A methionine sits on a helix of this target among lysines and arginines, offering a greasy foothold in a charged surface. The site also takes in a loop and a helix near the C-terminus, both carrying acidic residues. The target is an HTH cro/C1-type domain-containing protein from Desulfosporosinus, possibly just one domain of it, and the binder is an antibody Fv.

Target: MSIGRIISMNIKFFRKSKRLTQEMLAEKVEVSSVYISYIERGSKVPSLELLERISNALGVNPALLLFQENDPKDLEIKKLVGTVSGLEKSTIQFINEMVIAFLNFKDPTHS

Starting Fv: VH: QVQLQESGPGLVAPSQSLSITCTVSGFSLTSYAVNWVRQPPGKGLEWLGMIESSGSAEYNSALKSRLSISKDNSKSQVFLKMNSLHTDDTARYYCARDVFMIMGYWGQGTTVTVSS VL: DIVLTQSPASLSASVGETVTITCRASGNIGDGLAWYQQKQGKSPQLLVYYGDYLEDGVPSRFSGSGSGTQYSLKINSLQPDDFGSYYCQHFSTPPWTFGGGTKLEIK

The predicted pose of the binder on its target:
Amino acid sequence: MSIGRIISMNIKFFRKSKRLTQEMLAEKVEVSSVYISYIERGSKVPSLELLERISNALGVNPALLLFQENDPKDLEIKKLVGTVSGLEKSTIQFINEMVIAFLNFKDPTHS
Amino acid sequence: QVQLQESGPGLVAPSQSLSITCTVSGFSLTSYAVNWVRQPPGKGLEWLGMIESSGSAEYNSALKSRLSISKDNSKSQVFLKMNSLHTDDTARYYCARDVFMIMGYWGQGTTVTVSS
Amino acid sequence: DIVLTQSPASLSASVGETVTITCRASGNIGDGLAWYQQKQGKSPQLLVYYGDYLEDGVPSRFSGSGSGTQYSLKINSLQPDDFGSYYCQHFSTPPWTFGGGTKLEIK
Repeated sequence: MSIGRIISMNIKFFRKSKRLTQEMLAEKVEVSSVYISYIERGSKVPSLELLERISNALGVNPALLLFQENDPKDLEIKKLVGTVSGLEKSTIQFINEMVIAFLNFKDPTHS
Repeated sequence: QVQLQESGPGLVAPSQSLSITCTVSGFSLTSYAVNWVRQPPGKGLEWLGMIESSGSAEYNSALKSRLSISKDNSKSQVFLKMNSLHTDDTARYYCARDVFMIMGYWGQGTTVTVSS
Repeated sequence: DIVLTQSPASLSASVGETVTITCRASGNIGDGLAWYQQKQGKSPQLLVYYGDYLEDGVPSRFSGSGSGTQYSLKINSLQPDDFGSYYCQHFSTPPWTFGGGTKLEIK
């Protein structure tokens, strides 16, 4: 799969995850809604500058727009990042501590 | 460049085990998942299972008790094993590479006939 | 397990016609659907993925649509090369089941 297709699919995924229409995203990044439609269909590849603006509008690191899903778990990881990315730092730290505590309880021989 | 090729026994007796090898080139098994799919003569496609880049496997729930999927990353080989064969297991067996949960690259398939 | 119901099971059409094949899921699969073409004696070939993306080299007369539980593959202006079998497949949760297939035959 080409990098252009990967970008198209990830923009669509995170836009829908944030409950944004193509028009809303287009307004945030100051392009036409038709141009967002072309990007999401794979007809146009965004410049690196536009890709950065899109990532900021979606509230995700630009690297996530290049993320290739190779395994079923990769989709779940992407969903998890989307869920926690908008939370306060202290809340994310607490969630991580809960995950660590769960893992230690599940397999105490690795504590 | 990306290629998958299945190699199997051709003819197998009922109640025996089937072993098929998928040899891949042009990509690493440490970076891509591989699916197994079969097609009985004149019938549709049936997903059998997959092996993830990590080595974890998923199986068709109806066949799970008889299937085992494994791989050798260094040899670029994926293995399908099916126990307790029936004549209904006669099919063409394919391996296919997975990315974004889609199978864009398929092998030619290998025909396995289960018959006495 | 998600069950995919394709319809029709078979279809006869003439060159130049437009046909639509449907795939209905037993539960919501979002955009996690692909369409494959299989010509007799050949391996399946990916046509449409993630709901509506065309694979490279697939003619624009093919299009996918739908979301949730209802999906369609539309083939405009049928060509002789389009006759064969078509399968949908989902990728929402394992197992990655296929639809039963649609055989497209020349009238």

None of these antibodies was made or assayed, so all structures and binding effects are predictions. Numbering runs sequentially along each chain. Antibody residues are labelled heavy-chain or light-chain, and the baseline means the best design so far, initially the starting Fv.

## Variant 1: CDR-H2 and CDR-H3

Heavy-chain Glu52→Thr, Ser54→Gly and Phe100→Asn were together predicted to be harmful. Phe100 had rested against target Met1, Ile6, Met9, Gln68 and Glu69, while Glu52 lay against Asp71 and Pro72, and Ser54 was peripheral. Removing the like-charge pairing with Asp71 might have helped, but the variant could not be placed reliably, leaving the cause open.

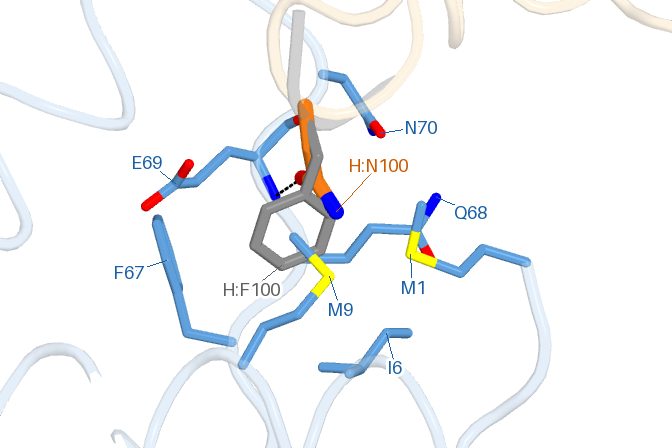
Heavy-chain Phe100→Asn near target Met1, Met9 and Glu69, with the old side chain gray, the new one orange and target residues blue. Dashes in these pictures mark polar contacts in a single prediction; a bond that most other predictions lack is treated as absent in the text.

## Variant 2: CDR-H1, CDR-H2 and CDR-L2

Heavy-chain Ser31→Ala and Met50→Gln with light-chain Leu54→Ile gave a poorer predicted binder, whose position was uncertain. Ser31 had bonded to target Asn70 through its backbone, and Leu54 only grazed Arg5. Met50 had covered target Pro72, a nonpolar ring that glutamine may suit less well.

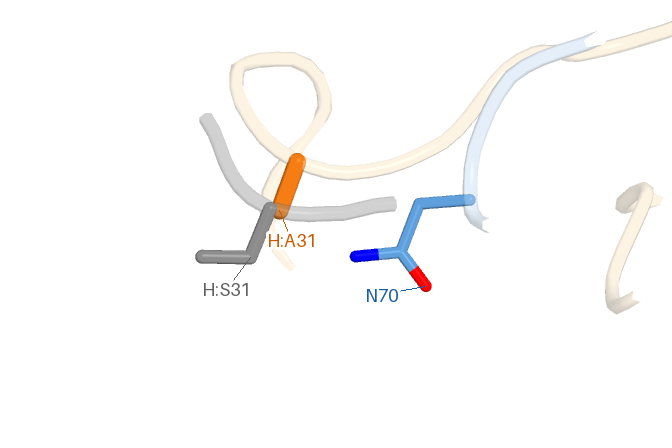
Heavy-chain Ser31→Ala beside target Asn70.

## Variant 3: two heavy-chain serines

With heavy-chain Ser31→Trp and Ser53→Gly, the Fv was predicted to bind more weakly. No dependable complex emerged. Glycine lacks the hydroxyl that Ser53 had offered target Asp71, and tryptophan may have crowded Asn70.

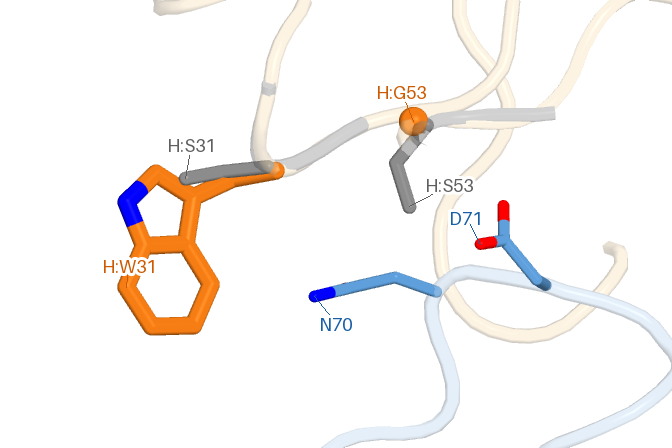
Heavy-chain Ser31→Trp and Ser53→Gly, overlaid on the baseline pose near target Asn70 and Asp71.

## Variant 4: CDR-L2

Light-chain Tyr50→Glu plus Asp56→Trp was predicted to be damaging, and the binding mode was unresolved. Tyr50 had leaned on target Met9, where a carboxylate would probably be a poor substitute for a ring. Asp56 had only brushed target Arg5.

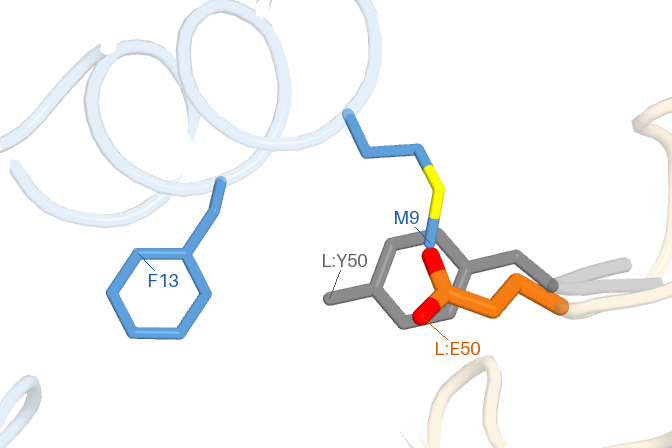
Light-chain Tyr50→Glu, overlaid on the baseline pose near target Met9 and Phe13.

## Variant 5: three charge changes

Heavy-chain Tyr32→Arg and Arg97→Ser, combined with light-chain Asp52→Met, made a poorer predicted binder. Both heavy-chain residues had been marginal contacts, but Asp52 had formed a salt bridge with target Lys12. Losing it is a plausible cost, although the model was too uncertain to confirm that.

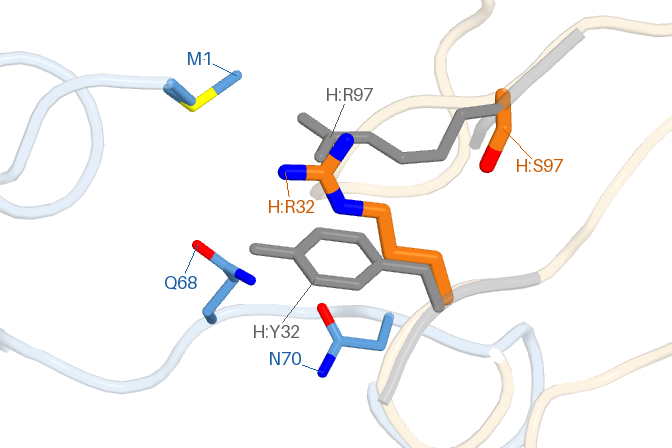
Heavy-chain Tyr32→Arg and Arg97→Ser, overlaid on the baseline pose near target Met1, Gln68 and Asn70.

## Variant 6: two glutamates and an arginine

Weaker binding was predicted for heavy-chain Ser54→Glu with light-chain Tyr53→Arg and Asp56→Glu. Tyr53 had nestled among target Arg5, Met9, Glu40 and Arg41, hydrogen bonding to the backbones of Ser8 and Glu40. The other two positions were on the fringe. No clear arrangement emerged, perhaps because arginine replaced a flat ring with a positive charge beside two target arginines.

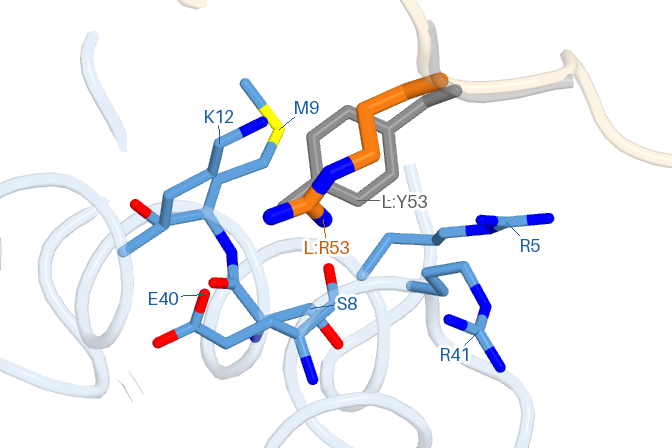
Light-chain Tyr53→Arg, overlaid on the baseline pose among target Arg5, Met9, Glu40 and Arg41.

## Variant 7: alanine and valine

Heavy-chain Ser53→Ala and light-chain Asp56→Val were jointly predicted to be harmful, and the Fv found no convincing placement. Alanine cannot make serine's side-chain hydrogen bond to target Asp71, while valine removed a negative charge near target Arg5. Either could have mattered.

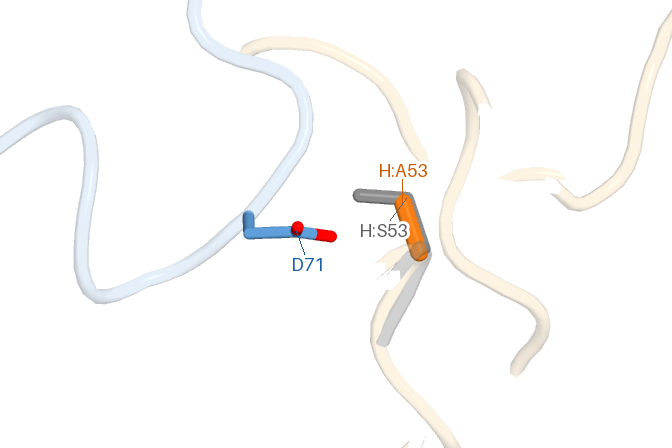
Heavy-chain Ser53→Ala, overlaid on the baseline pose beside target Asp71.

## Variant 8: two serines and a tyrosine

The combination of heavy-chain Ser31→Asn, heavy-chain Ser53→Ala and light-chain Tyr50→Leu was predicted to bind more weakly. Ser31's backbone bond to target Asn70 needed no particular side chain. The missing hydroxyl at target Asp71 and the missing ring on Met9 seem likelier causes, but the new contacts could not be read reliably.

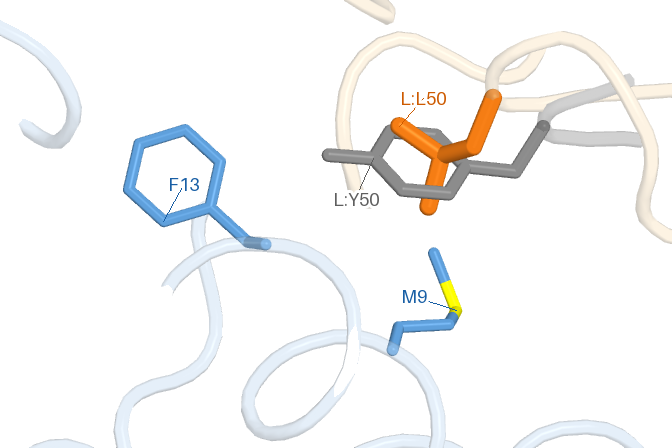
Light-chain Tyr50→Leu near target Met9 and Phe13.

## Variant 9: around target Pro72

Heavy-chain Glu52→Ile with Met101→Tyr was predicted to be damaging. Both original side chains had pressed against target Asp71 and Pro72. Branched isoleucine and bulky tyrosine may have fitted less readily than those flexible chains, though no trustworthy structure was obtained.

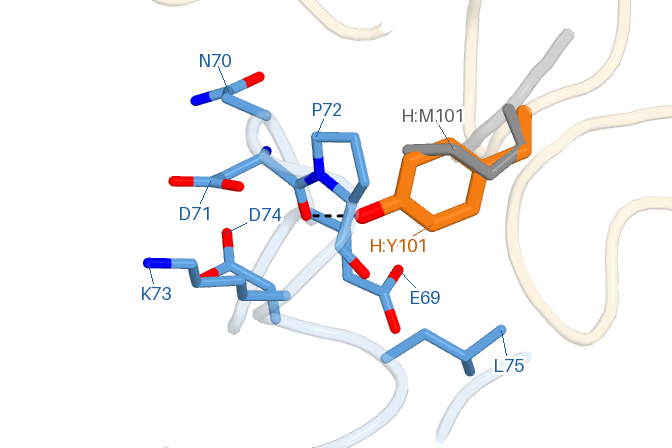
Heavy-chain Met101→Tyr near target Asp71, Pro72 and Leu75.

## Variant 10: threonine and lysine

A poorer predicted binder, with an uncertain orientation, came from heavy-chain Ser31→Thr and light-chain Tyr53→Lys. The change beside target Asn70 was conservative. Lysine, like arginine earlier, gave up the ring on target Met9 and probably brought unwelcome charge toward Arg5 and Arg41.

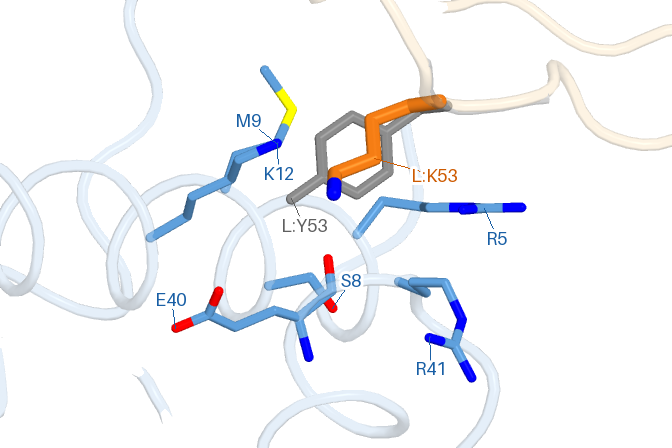
Light-chain Tyr53→Lys, overlaid on the baseline pose among target Arg5, Met9, Glu40 and Arg41.

## Variant 11: glutamate and two rings

Heavy-chain Glu52→Asn and Phe100→Leu plus light-chain Tyr49→Phe were predicted to be harmful. Tyr49, a framework residue, had lain against target Arg5 and Met9, and the heavy-chain pair had contacted the loop from Gln68 to Asp71. With no reliable complex, the contacts did not explain the result.

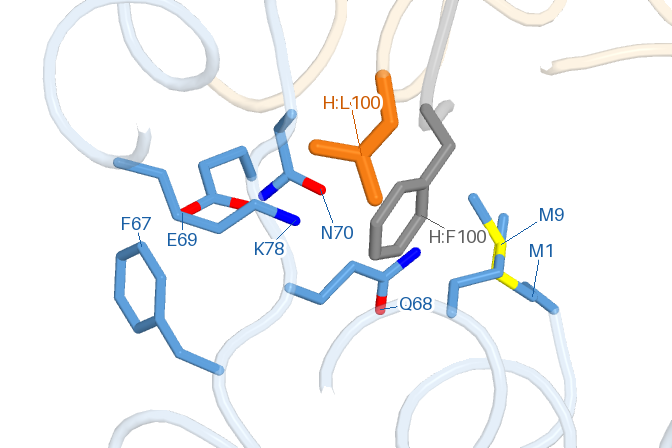
Heavy-chain Phe100→Leu near target Met1, Met9 and Glu69.

## Variant 12: one extra carbon on each chain

Heavy-chain Ser53→Thr with light-chain Asp31→Glu was predicted to be helpful. Threonine kept both backbone and side-chain hydrogen bonds to target Asp71 and added packing against it, presumably through its methyl group. Glutamate preserved the salt bridge to target Lys16 with a longer reach. Their contributions could not be separated, and both entered the baseline.

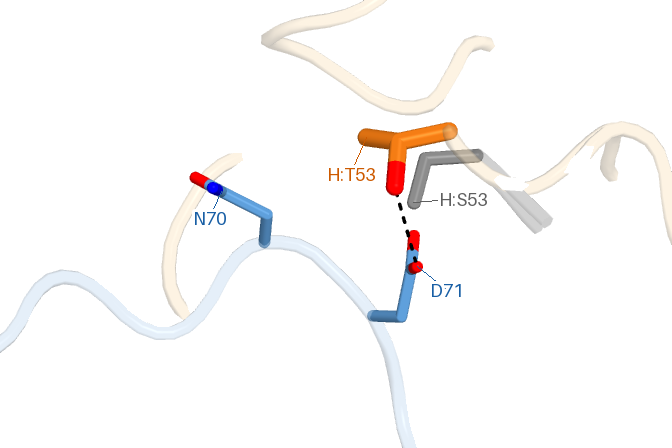
Heavy-chain Ser53→Thr beside target Asn70 and Asp71.

## Variant 13: CDR-H3 and CDR-L1

Heavy-chain Phe100→Asn and Met101→Leu with light-chain Gly32→Phe produced a better predicted binder, which became the baseline. Asn100 gave up most of phenylalanine's packing but still touched target Met1 and hydrogen bonded to Glu69. Leu101 kept methionine's contacts with target Pro72 and Leu75 and added Glu69 and Asp71. Where glycine had made no steady contact, Phe32 reached target Phe13, Leu75 and Lys79.

Elsewhere, light-chain Ser92 gained a backbone bond to target Lys79 and light-chain Pro94 met target Pro72, while heavy-chain Val99 left target Gln68. The new nonpolar contacts may have outweighed those lost. Phe100→Asn had also appeared in variant 1, so its worth apparently depended on, or was masked by, the accompanying mutations.

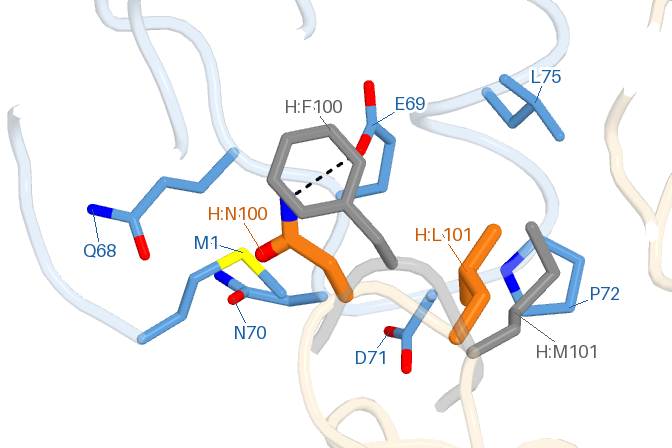
Heavy-chain Phe100→Asn and Met101→Leu near target Met1, Glu69, Pro72 and Leu75.

## Variant 14: proline and threonine

Heavy-chain Leu101→Pro and light-chain Tyr53→Thr were predicted to be severely damaging, leaving no credible binding mode. Proline could have distorted CDR-H3 while sacrificing leucine's reach to target Pro72 and Leu75. Threonine was probably too short to span target Ser8, Met9, Lys12, Glu40 and Arg41 as tyrosine had.

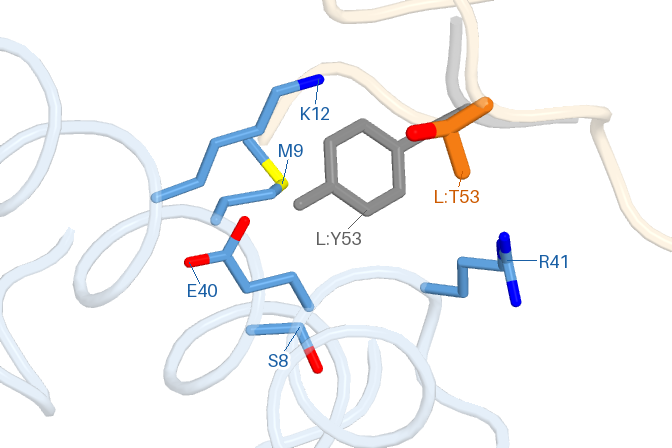
Light-chain Tyr53→Thr, overlaid on the baseline pose near target Met9, Lys12 and Glu40.

## Variant 15: CDR-L2 and CDR-L3

Light-chain Tyr53→Phe and Ser92→Asn were predicted to be advantageous, and both were carried forward. Phe53 lost the hydrogen bonds to the target backbone and the Arg41 contact, but stayed against Ser8, Met9, Lys12 and Glu40. Asn92 retained serine's backbone and side-chain bonds to target Lys79. Light-chain Tyr50 gained packing and a backbone bond with target Lys12, suggesting that CDR-L2 settled more snugly and that position 53 needed its ring more than its hydroxyl.

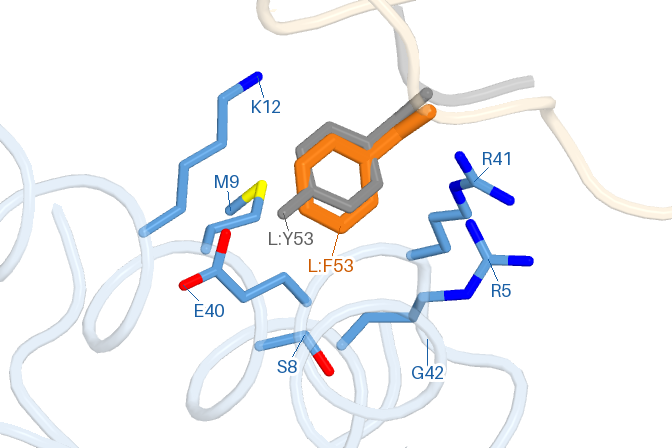
Light-chain Tyr53→Phe among target Ser8, Met9, Lys12 and Glu40.

## Variant 16: valine and phenylalanine

After heavy-chain Thr53→Val and light-chain Asp52→Phe, the Fv was predicted to bind more weakly. Valine kept the packing and backbone bond at target Asp71 but lost the side-chain bond, although heavy-chain Ser54 gained a backbone bond there. Phe52 exchanged the target Lys12 salt bridge for contact with Arg41.

Light-chain Glu31 and Phe32 also lost packing on target Lys16 and Lys79, respectively, and light-chain Tyr50 lost its bond to Lys12. Nonpolar contact apparently could not replace the polar pairings.

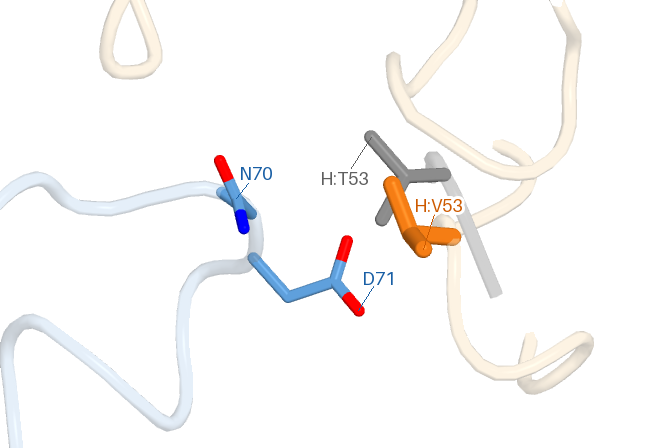
Heavy-chain Thr53→Val beside target Asn70 and Asp71.

## Variant 17: histidine and methionine

Heavy-chain Glu52→His with Val99→Met was a far poorer predicted binder and could not be positioned with confidence. Glu52 had contacted target Asp71 and Pro72, and Val99 had touched Met1. Crowding by either replacement is possible. Once again, removing the apparent repulsion at Asp71 brought no overall gain.

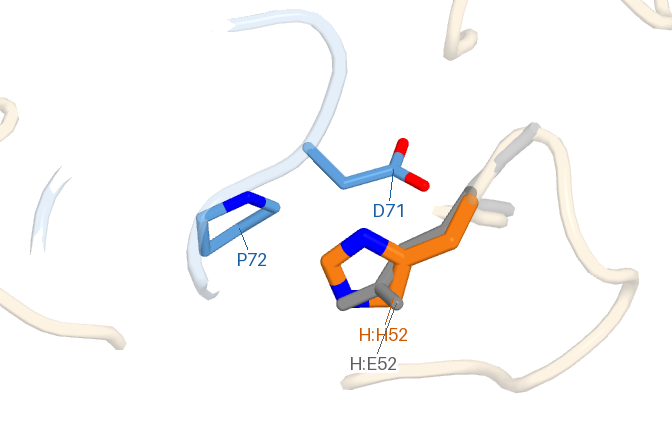
Heavy-chain Glu52→His, overlaid on the baseline pose beside target Asp71 and Pro72.

## Variant 18: CDR-H2 and CDR-L2

Heavy-chain Ser56→Asp and Glu58→Tyr with light-chain Phe53→Tyr were predicted to be harmful. Position 56 stayed clear of the target, while Tyr58 made a new contact with target Pro72. Tyr53 regained its bonds to the target Ser8 and Glu40 backbones and touched Arg5 and Arg41, and light-chain Tyr49 also gained packing on Arg5. These added contacts did not explain the decline.

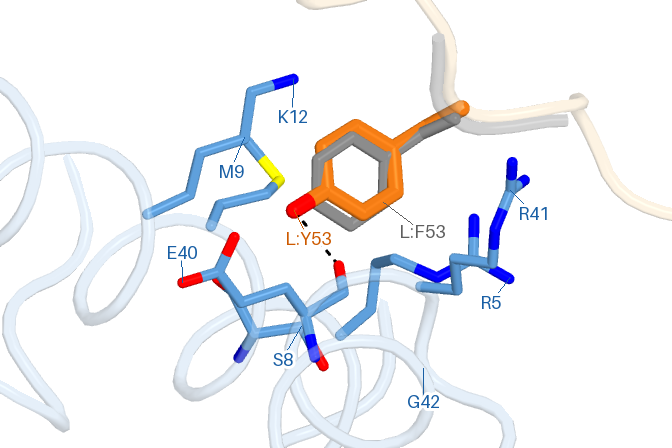
Light-chain Phe53→Tyr among target Arg5, Ser8, Glu40 and Arg41.

## The best design and what the target wants

Variant 15 was the best overall, a far better predicted binder than the starting Fv, with a confidently modelled interface. It carried heavy-chain Ser53→Thr, Phe100→Asn and Met101→Leu, plus light-chain Asp31→Glu, Gly32→Phe, Tyr53→Phe and Ser92→Asn.

Best design: VH: QVQLQESGPGLVAPSQSLSITCTVSGFSLTSYAVNWVRQPPGKGLEWLGMIETSGSAEYNSALKSRLSISKDNSKSQVFLKMNSLHTDDTARYYCARDVNLIMGYWGQGTTVTVSS VL: DIVLTQSPASLSASVGETVTITCRASGNIGEFLAWYQQKQGKSPQLLVYYGDFLEDGVPSRFSGSGSGTQYSLKINSLQPDDFGSYYCQHFNTPPWTFGGGTKLEIK

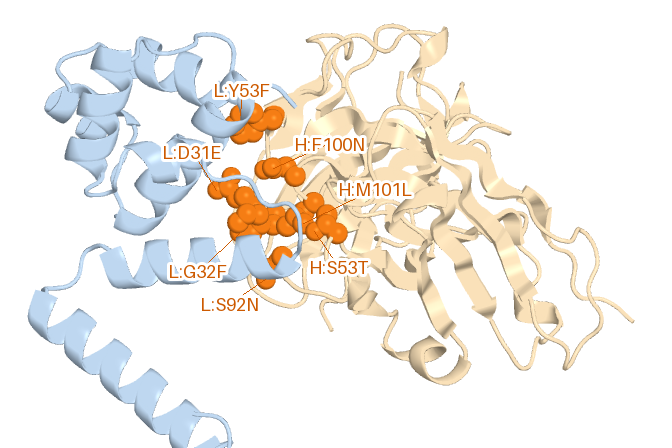
The whole final complex, with the target pale blue, the Fv pale orange and side chains that differ from the start as orange spheres.

Every variant changed several residues, so preferences at single positions remain inferences. The predictions favor aromatic rings at light-chain 49, 50 and 53 around target Met9, and at light-chain 32 against target Phe13 and Leu75. Target Pro72 suited nonpolar cover from heavy-chain Met50 and Leu101 and light-chain Pro94 and Trp96.

They also favor acidic residues at light-chain 31, 52 and 56, facing target Lys16, Lys12 and Arg5. Small polar side chains completed the interface: heavy-chain Thr53 at target Asp71, heavy-chain Asn100 at target Glu69, and light-chain Asn92 and Thr93 at target Lys79 and Glu76.

The predictions argue against basic or short side chains at light-chain 53, proline or tyrosine at heavy-chain 101, and removing either the heavy-chain 53 hydroxyl or the light-chain 52 charge. They also favor leaving heavy-chain Glu52 alone, since every variant that replaced it fared worse, despite its like-charged neighbor on the target.